Interviewer: What is the target?

Designer: ZapA, a bacterial cell division protein, here from an unclassified Quinella. The sequence may cover just one domain.

Interviewer: And the site?

Designer: A mostly helical surface with a short loop, mixing hydrophobic, polar and charged side chains. Everything said here about structures and binding is computed, not measured.

Interviewer: The target sequence is: MAAKDDKPTGELKRVEVEIFGEVYRLRTEDPDGLAKLVHMVDSTMKQISQSTRTFAGSRIAVLAALKIAEDYMQLKRDYDELLHLLDENK

The starting binder, a 118-residue nanobody, is: QVKLEESGGGLVQAGGSLRLSCAASGSTSNIFLMGWFRQAPGKEREFVADILWFAGFEYYADSVKGRFTIYRDNYKNTVYLQMNSLKPEDTAVYYCNALTFSGVQDYWGQGTQVTVSS

Computed backbone of the complex, before any changes:
Amino acid sequence: MAAKDDKPTGELKRVEVEIFGEVYRLRTEDPDGLAKLVHMVDSTMKQISQSTRTFAGSRIAVLAALKIAEDYMQLKRDYDELLHLLDENK
Amino acid sequence: QVKLEESGGGLVQAGGSLRLSCAASGSTSNIFLMGWFRQAPGKEREFVADILWFAGFEYYADSVKGRFTIYRDNYKNTVYLQMNSLKPEDTAVYYCNALTFSGVQDYWGQGTQVTVSS
């Protein structure tokens, strides 16, 4: 596994983000990276919310987290498989 | 496109049991959640139970916890609702629902009537 060596600049910036209708005021060294994370979470929650109006509000966040975790685990399996193939070709 | 086919409804006395089935066909590989909703006459459709397709995590409405069990058969692409200790207030049309994550779509069955007599 290749290590990620992407460090922020060290300068904290104030940003305002909106996730599923709620506004958060945050500080980050990486506003563009934060925006990508916010978009992923927000879009996942909105997709889940299209299916039901009877979910308790907190459940939508839990389901979004489980979906993102599921996608991560699939990506990790694909990454591990690629690493195995590369080792075999060395 | 996912198609849902429900079965297992009927008339049962209070305290009795029924098992509902919902078979999914078509583009089933993108199913994220499957579950059951119900609608009694003059009332809003309400959540009963669902199951996370890959992980099997079950979630129940408070009114059915301990009495109903949802489970799946991945080989048949089928979800079941085992309903025990049935009460007259469980009388409703029960609808199967599937949520997919390929162009996010809800799919609904036609519904199956459950009637619980006292």

How do they meet?

Designer: Numbering runs sequentially along each chain. In the binder's CDR1 loop, Phe32 lies against target Lys67. In CDR2, Asp50 forms a salt bridge with Arg59, Tyr59 rests on that same arginine, and Phe54 meets Glu70. In CDR3, Phe101 covers Thr44, Ile48 and Lys67, Val104 touches Gln47, and Asp106 touches Ser51. Each mutant is built on and compared with the template, meaning the best design so far.

Interviewer: What does F54M+D106Y do?

Designer: It ranks worse. Binder Phe54 loses the ring that lies against Glu70, while Asp106, beside Ser51, becomes a bulky aromatic. The mutant cannot be placed reliably on the target, and either mutation could be responsible.

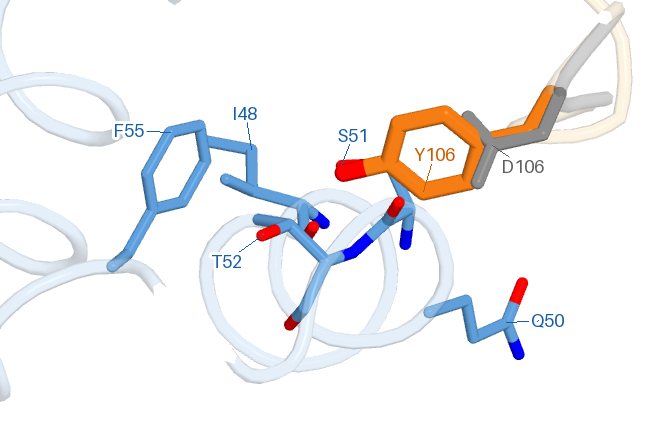
D106Y overlaid on the template's pose near Ser51 and Thr52, with the old side chain gray, the new one orange and target residues blue. Each close-up shows one of several predicted models, with close polar atoms joined by dashes; the text goes by what most predictions agree on, which may be fewer bonds.

Interviewer: And L99K, in CDR3?

Designer: Predicted affinity decreases. The binder's Leu99 only grazes Ser51, yet with lysine there the docking becomes uncertain. A charge may be costly in a spot that the target partly shields from water.

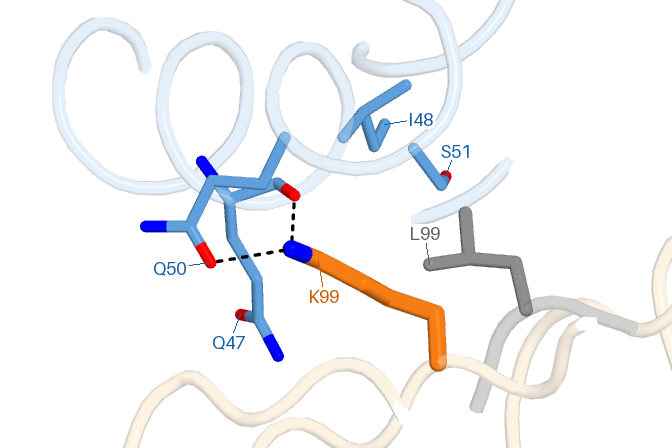
L99K with target Gln47, Ile48 and Ser51.

Interviewer: How does Y59Q compare?

Designer: It ranks about level, so the template stays. Glutamine keeps the tyrosine's contact with target Arg59 and adds a hydrogen bond to it, while binder Asp106 gains one to Ser51. Those polar contacts may simply offset the loss of the ring.

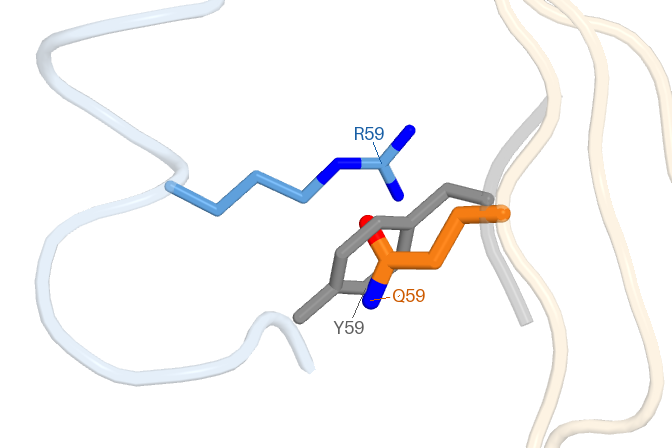
Y59Q beside target Arg59.

Interviewer: What about D106Y alone?

Designer: It is expected to hurt. The aspartate's contact with Ser51 gives way to an unresolved binding mode, so this mutation is harmful even with binder Phe54 intact. Tyrosine may be too large for the position.

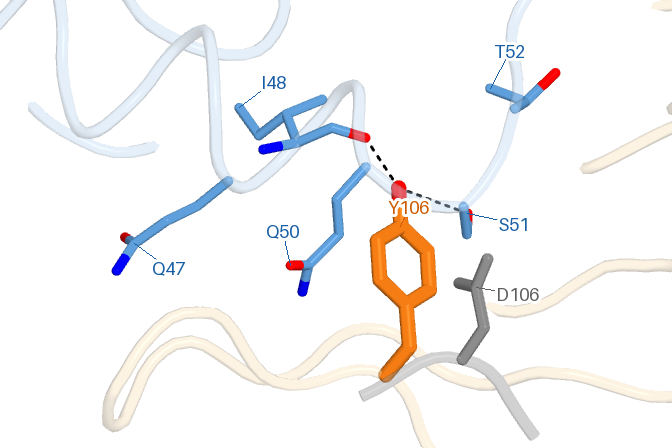
D106Y among target Ile48, Ser51 and Thr52.

Interviewer: Where does F101A+D106T land?

Designer: Below the template. Alanine removes the binder ring that spans Thr44, Ile48 and Lys67, and threonine puts a branched side chain next to Ser51. No dependable complex emerges. Lost hydrophobic contact is a plausible cause, but the mutations aren't separated.

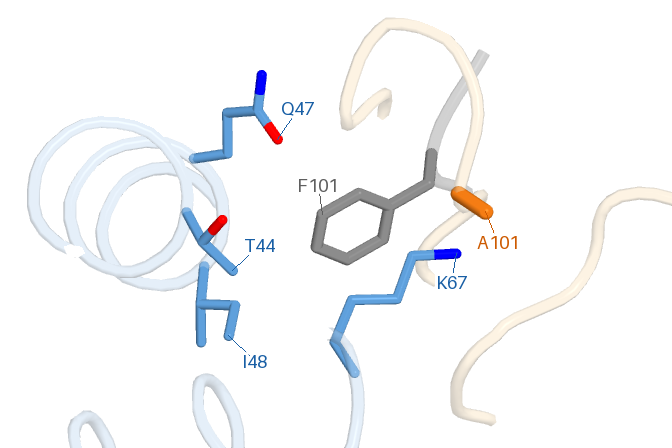
F101A overlaid on the template's pose, with target Thr44, Ile48 and Lys67.

Interviewer: And D106Q?

Designer: That is predicted to diminish binding. Glutamine is neutral and one carbon longer than the aspartate facing target Ser51, and the mutant has no settled placement. Being polar doesn't appear to be enough here.

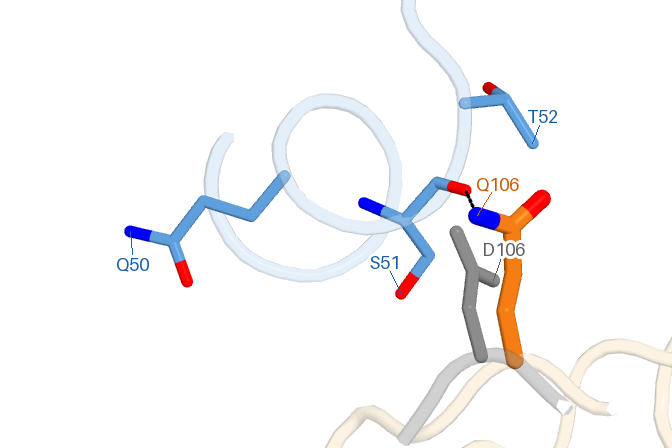
D106Q near target Gln50, Ser51 and Thr52.

Interviewer: What happens with D50G+F54I?

Designer: It ranks far worse, and its position on the target is unclear. Glycine cannot make binder Asp50's salt bridge to Arg59, and isoleucine replaces the ring against Glu70. I suspect the lost charge pair, though this mutant can't establish that.

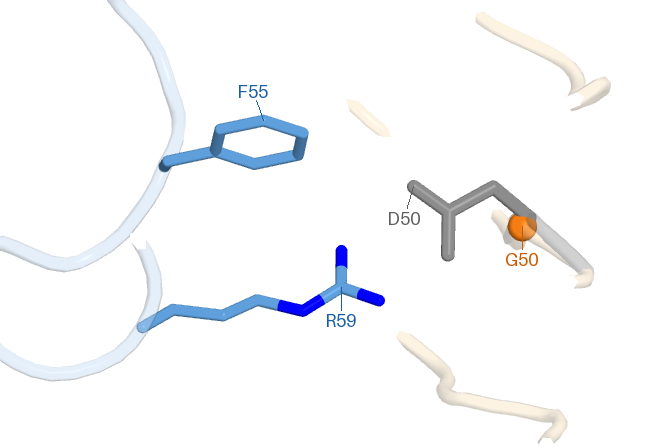
D50G overlaid on the template's pose, with target Phe55 and Arg59.

Interviewer: How about F32M+Q105K?

Designer: Predicted affinity is essentially unchanged, and neither mutation is kept. Binder Met32 contacts Leu63, where the phenylalanine contacted Lys67. Position 105 makes no lasting contact either way. Elsewhere, binder Leu99 reaches Phe55, and Phe101 trades Ile48 for Leu66 and Glu70. The contacts rearrange with no net gain.

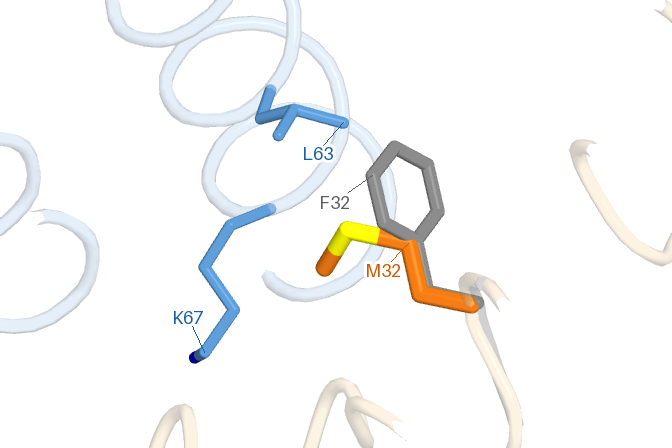
F32M with target Leu63 and Lys67, the old binder overlaid on the new pose.

Interviewer: What comes of Y59H+L99Q?

Designer: It scores far below the template, without a trustworthy docking. Histidine puts a smaller ring by target Arg59, and glutamine makes the leucine position near Ser51 polar. The earlier lysine result points toward binder position 99, but histidine could contribute.

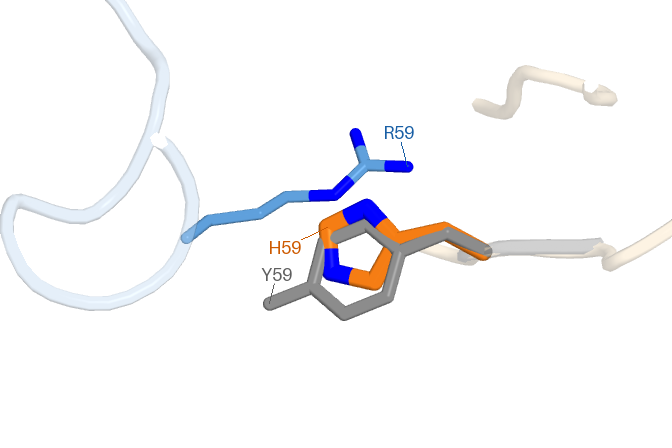
Y59H overlaid on the template's pose beside target Arg59.

Interviewer: And L99H by itself?

Designer: Predicted affinity decreases sharply, and again the binder isn't clearly placed. Leucine's light touch on Ser51 hardly explains that. Since lysine, glutamine and histidine all appear in poorer mutants, a nonpolar side chain may be needed here, perhaps to support CDR3.

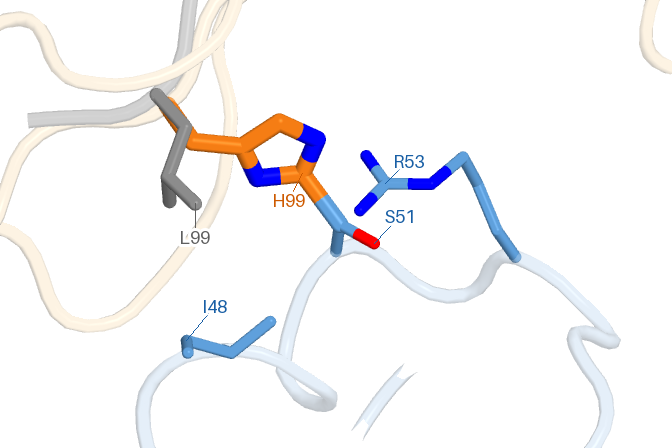
L99H with target Ile48, Ser51 and Arg53.

Interviewer: What is the prediction for L33P+F101E?

Designer: It is expected to hurt badly. In the template, binder Leu33 brushes Phe55 and Leu63, and Phe101 covers Thr44, Ile48 and Lys67. The mutant yields no credible arrangement. Proline could distort CDR1, and glutamate is a poor substitute for a ring against Ile48, even with a lysine nearby.

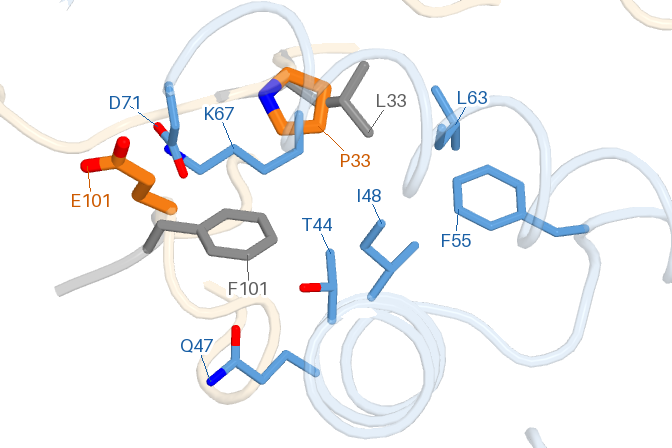
L33P+F101E overlaid on the template's pose, with target Ile48, Phe55, Leu63 and Lys67.

Interviewer: How does T28I+V104L fare?

Designer: It ranks better and becomes the template. Binder Leu104 keeps valine's contact with Gln47 and also reaches Ile48 and Lys67. The pose shifts: framework residues Phe37 and Phe47 meet target Thr52 and Thr54, while Phe101 leaves Ile48 and gains Glu70. Position 28, in CDR1, has no consistent contact before or after. Leucine's longer hydrophobic reach is the likelier explanation, although it isn't tested alone.

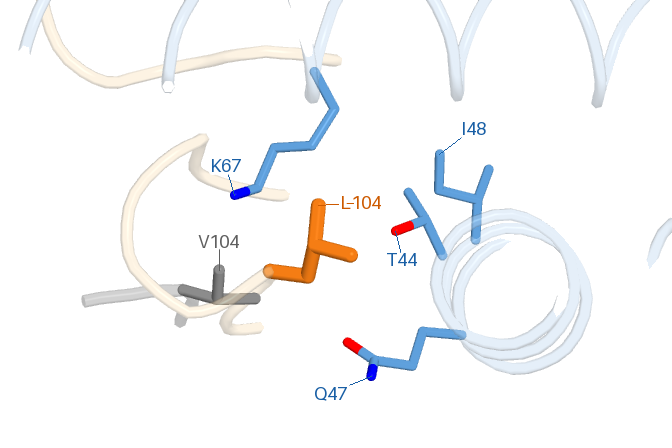
V104L with target Gln47, Ile48 and Lys67, the old binder overlaid on the new pose.

Interviewer: What does D50A do to that template?

Designer: It is predicted to diminish binding greatly. Alanine removes the carboxylate paired with target Arg59, and the complex becomes poorly defined. As a lone mutation, it is the clearest evidence that the salt bridge anchors the binder.

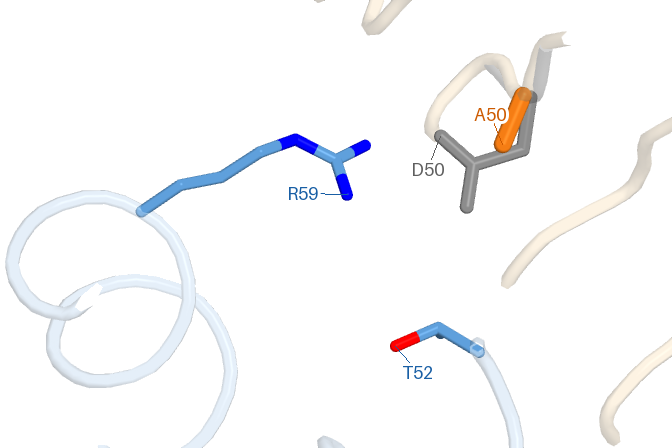
D50A overlaid on the template's pose, with target Thr52 and Arg59.

Interviewer: And D50E+D106E?

Designer: This mutant ranks far worse. Both binder residues keep their charge but grow by one carbon, one at the Arg59 salt bridge and the other at a faint contact with Ser51. No convincing pose remains, which suggests that length matters at one or both positions.

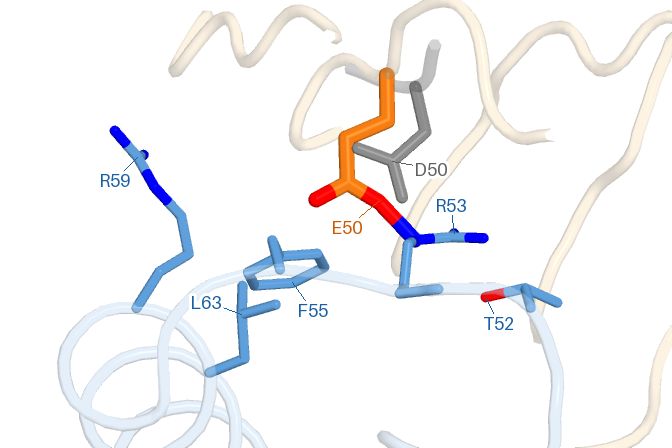
D50E near target Phe55, Arg59 and Leu63.

Interviewer: How does L104P+D106L score?

Designer: Far below the template, with the docking left in doubt. Proline replaces the leucine that reaches Gln47, Ile48 and Lys67, and it may bend CDR3. Leucine at binder position 106 cannot hydrogen-bond to Ser51 through its side chain. Either could do the damage.

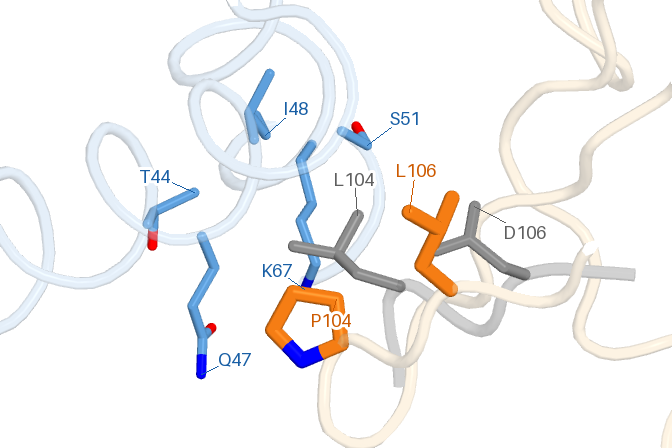
L104P+D106L with target Gln47, Ile48, Ser51 and Lys67.

Interviewer: What about F57W, in CDR2?

Designer: It is predicted to boost binding, and it joins the template. The binder's phenylalanine lies against Arg59, and tryptophan keeps that contact while extending to Val62. Aromatic faces suit arginine's flat, charged end, and the larger ring probably buries more hydrophobic surface.

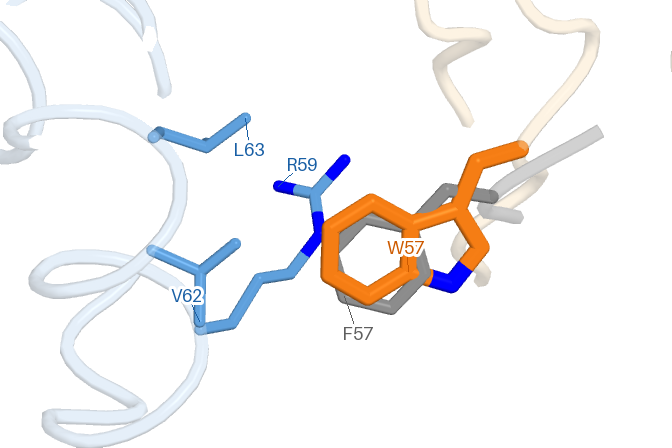
F57W with target Arg59, Val62 and Leu63.

Interviewer: And D50W+Y59Q?

Designer: Predicted affinity decreases, though this mutant still has a defined pose. Binder Trp50 contacts Leu63 instead of pairing with Arg59, while Gln59 keeps the tyrosine's contacts with Thr54 and Arg59. Y59Q was neutral in the starting design, so I infer that the new hydrophobic contact doesn't fully repay the lost salt bridge.

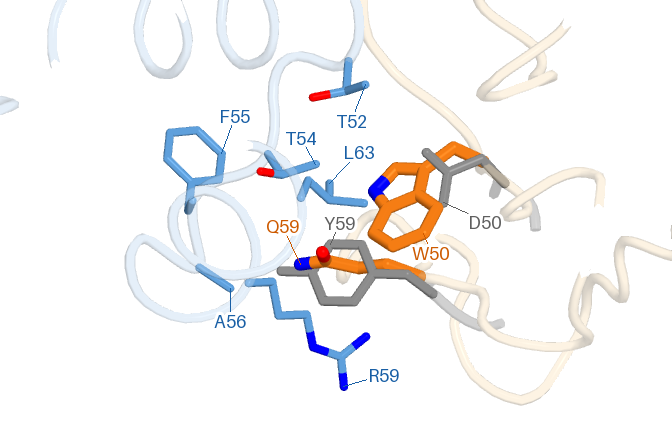
D50W+Y59Q with target Thr54, Arg59 and Leu63.

Interviewer: What does F32E+L33V give?

Designer: A far worse ranking, and no reliable picture of the complex. By now binder Phe32 lies against Leu63, Leu66 and Lys67, and Leu33 against Leu63. Glutamate brings charge to that largely hydrophobic patch and valine shortens the reach, so both may weaken CDR1's fit.

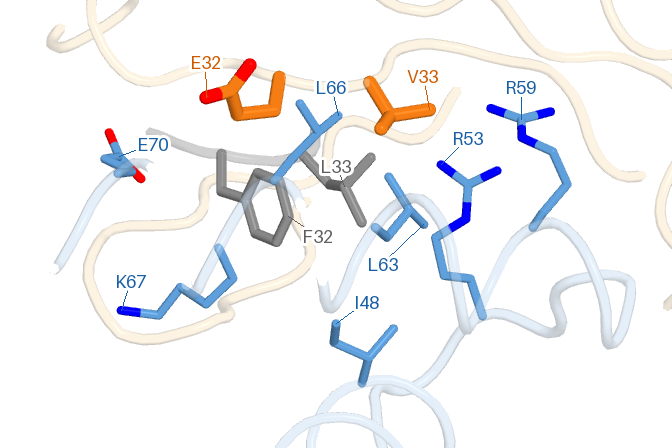
F32E+L33V with target Leu63, Leu66 and Lys67.

Interviewer: How does N30D+D106N compare?

Designer: It scores above the template, and both mutations are kept. In the template, binder Asp106 touches and hydrogen-bonds to Ser51. Asn106 bonds to that serine's backbone. Asparagine has nearly aspartate's shape but can donate hydrogen bonds, and it is shorter than the glutamine that ranked worse. Position 30, in CDR1, has no stable contact in either form, though its new charge could contribute, so the credit remains uncertain.

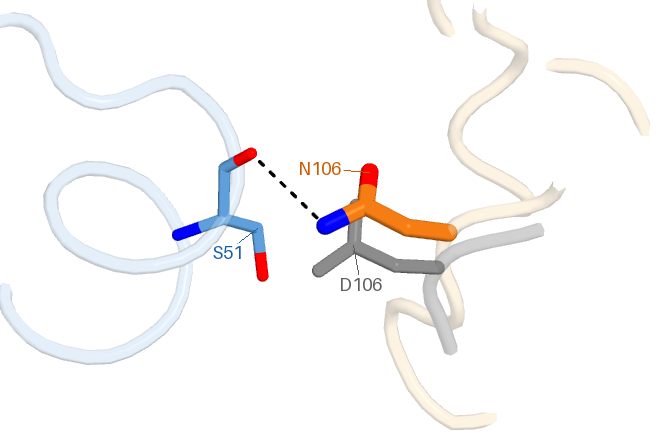
D106N beside target Ser51.

Interviewer: Which design comes out best overall?

Designer: The one carrying T28I+N30D+F57W+V104L+D106N. It ranks far better than the start, with moderate confidence in its predicted interface.

Its sequence is: QVKLEESGGGLVQAGGSLRLSCAASGSISDIFLMGWFRQAPGKEREFVADILWFAGWEYYADSVKGRFTIYRDNYKNTVYLQMNSLKPEDTAVYYCNALTFSGLQNYWGQGTQVTVSS

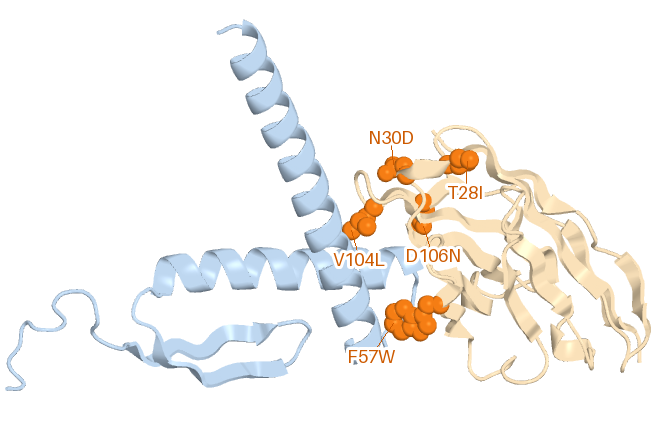
The final complex, with the target pale blue, the binder pale orange and side chains that differ from the start as orange spheres.

Interviewer: So what does this target want from a binder?

Designer: Around target Arg59, the predictions favor aspartate at binder position 50 for the salt bridge and a large aromatic at 57 that also reaches Val62. Binder position 59 accepts tyrosine or glutamine.

Along the helices, they favor hydrophobic side chains. Binder Phe32, Leu33 and Leu52 together cover Leu63 and Leu66. Phe101 rests on Lys67 and Glu70, with a backbone hydrogen bond to Lys67, and Leu104 spans Gln47, Ile48 and Lys67. Near Ser51, they favor leucine at 99 and a short polar residue at 106, asparagine in the best design. The framework also takes part, with Phe37, Phe47 and the backbone of Arg45 meeting the target from Thr52 to Thr54.

They argue against replacing Asp50, making position 99 polar or charged, and putting long or bulky residues at 106. Glutamate at 32 or 101 and proline at 33 or 104 also look unfavorable, though that evidence comes only from paired mutations.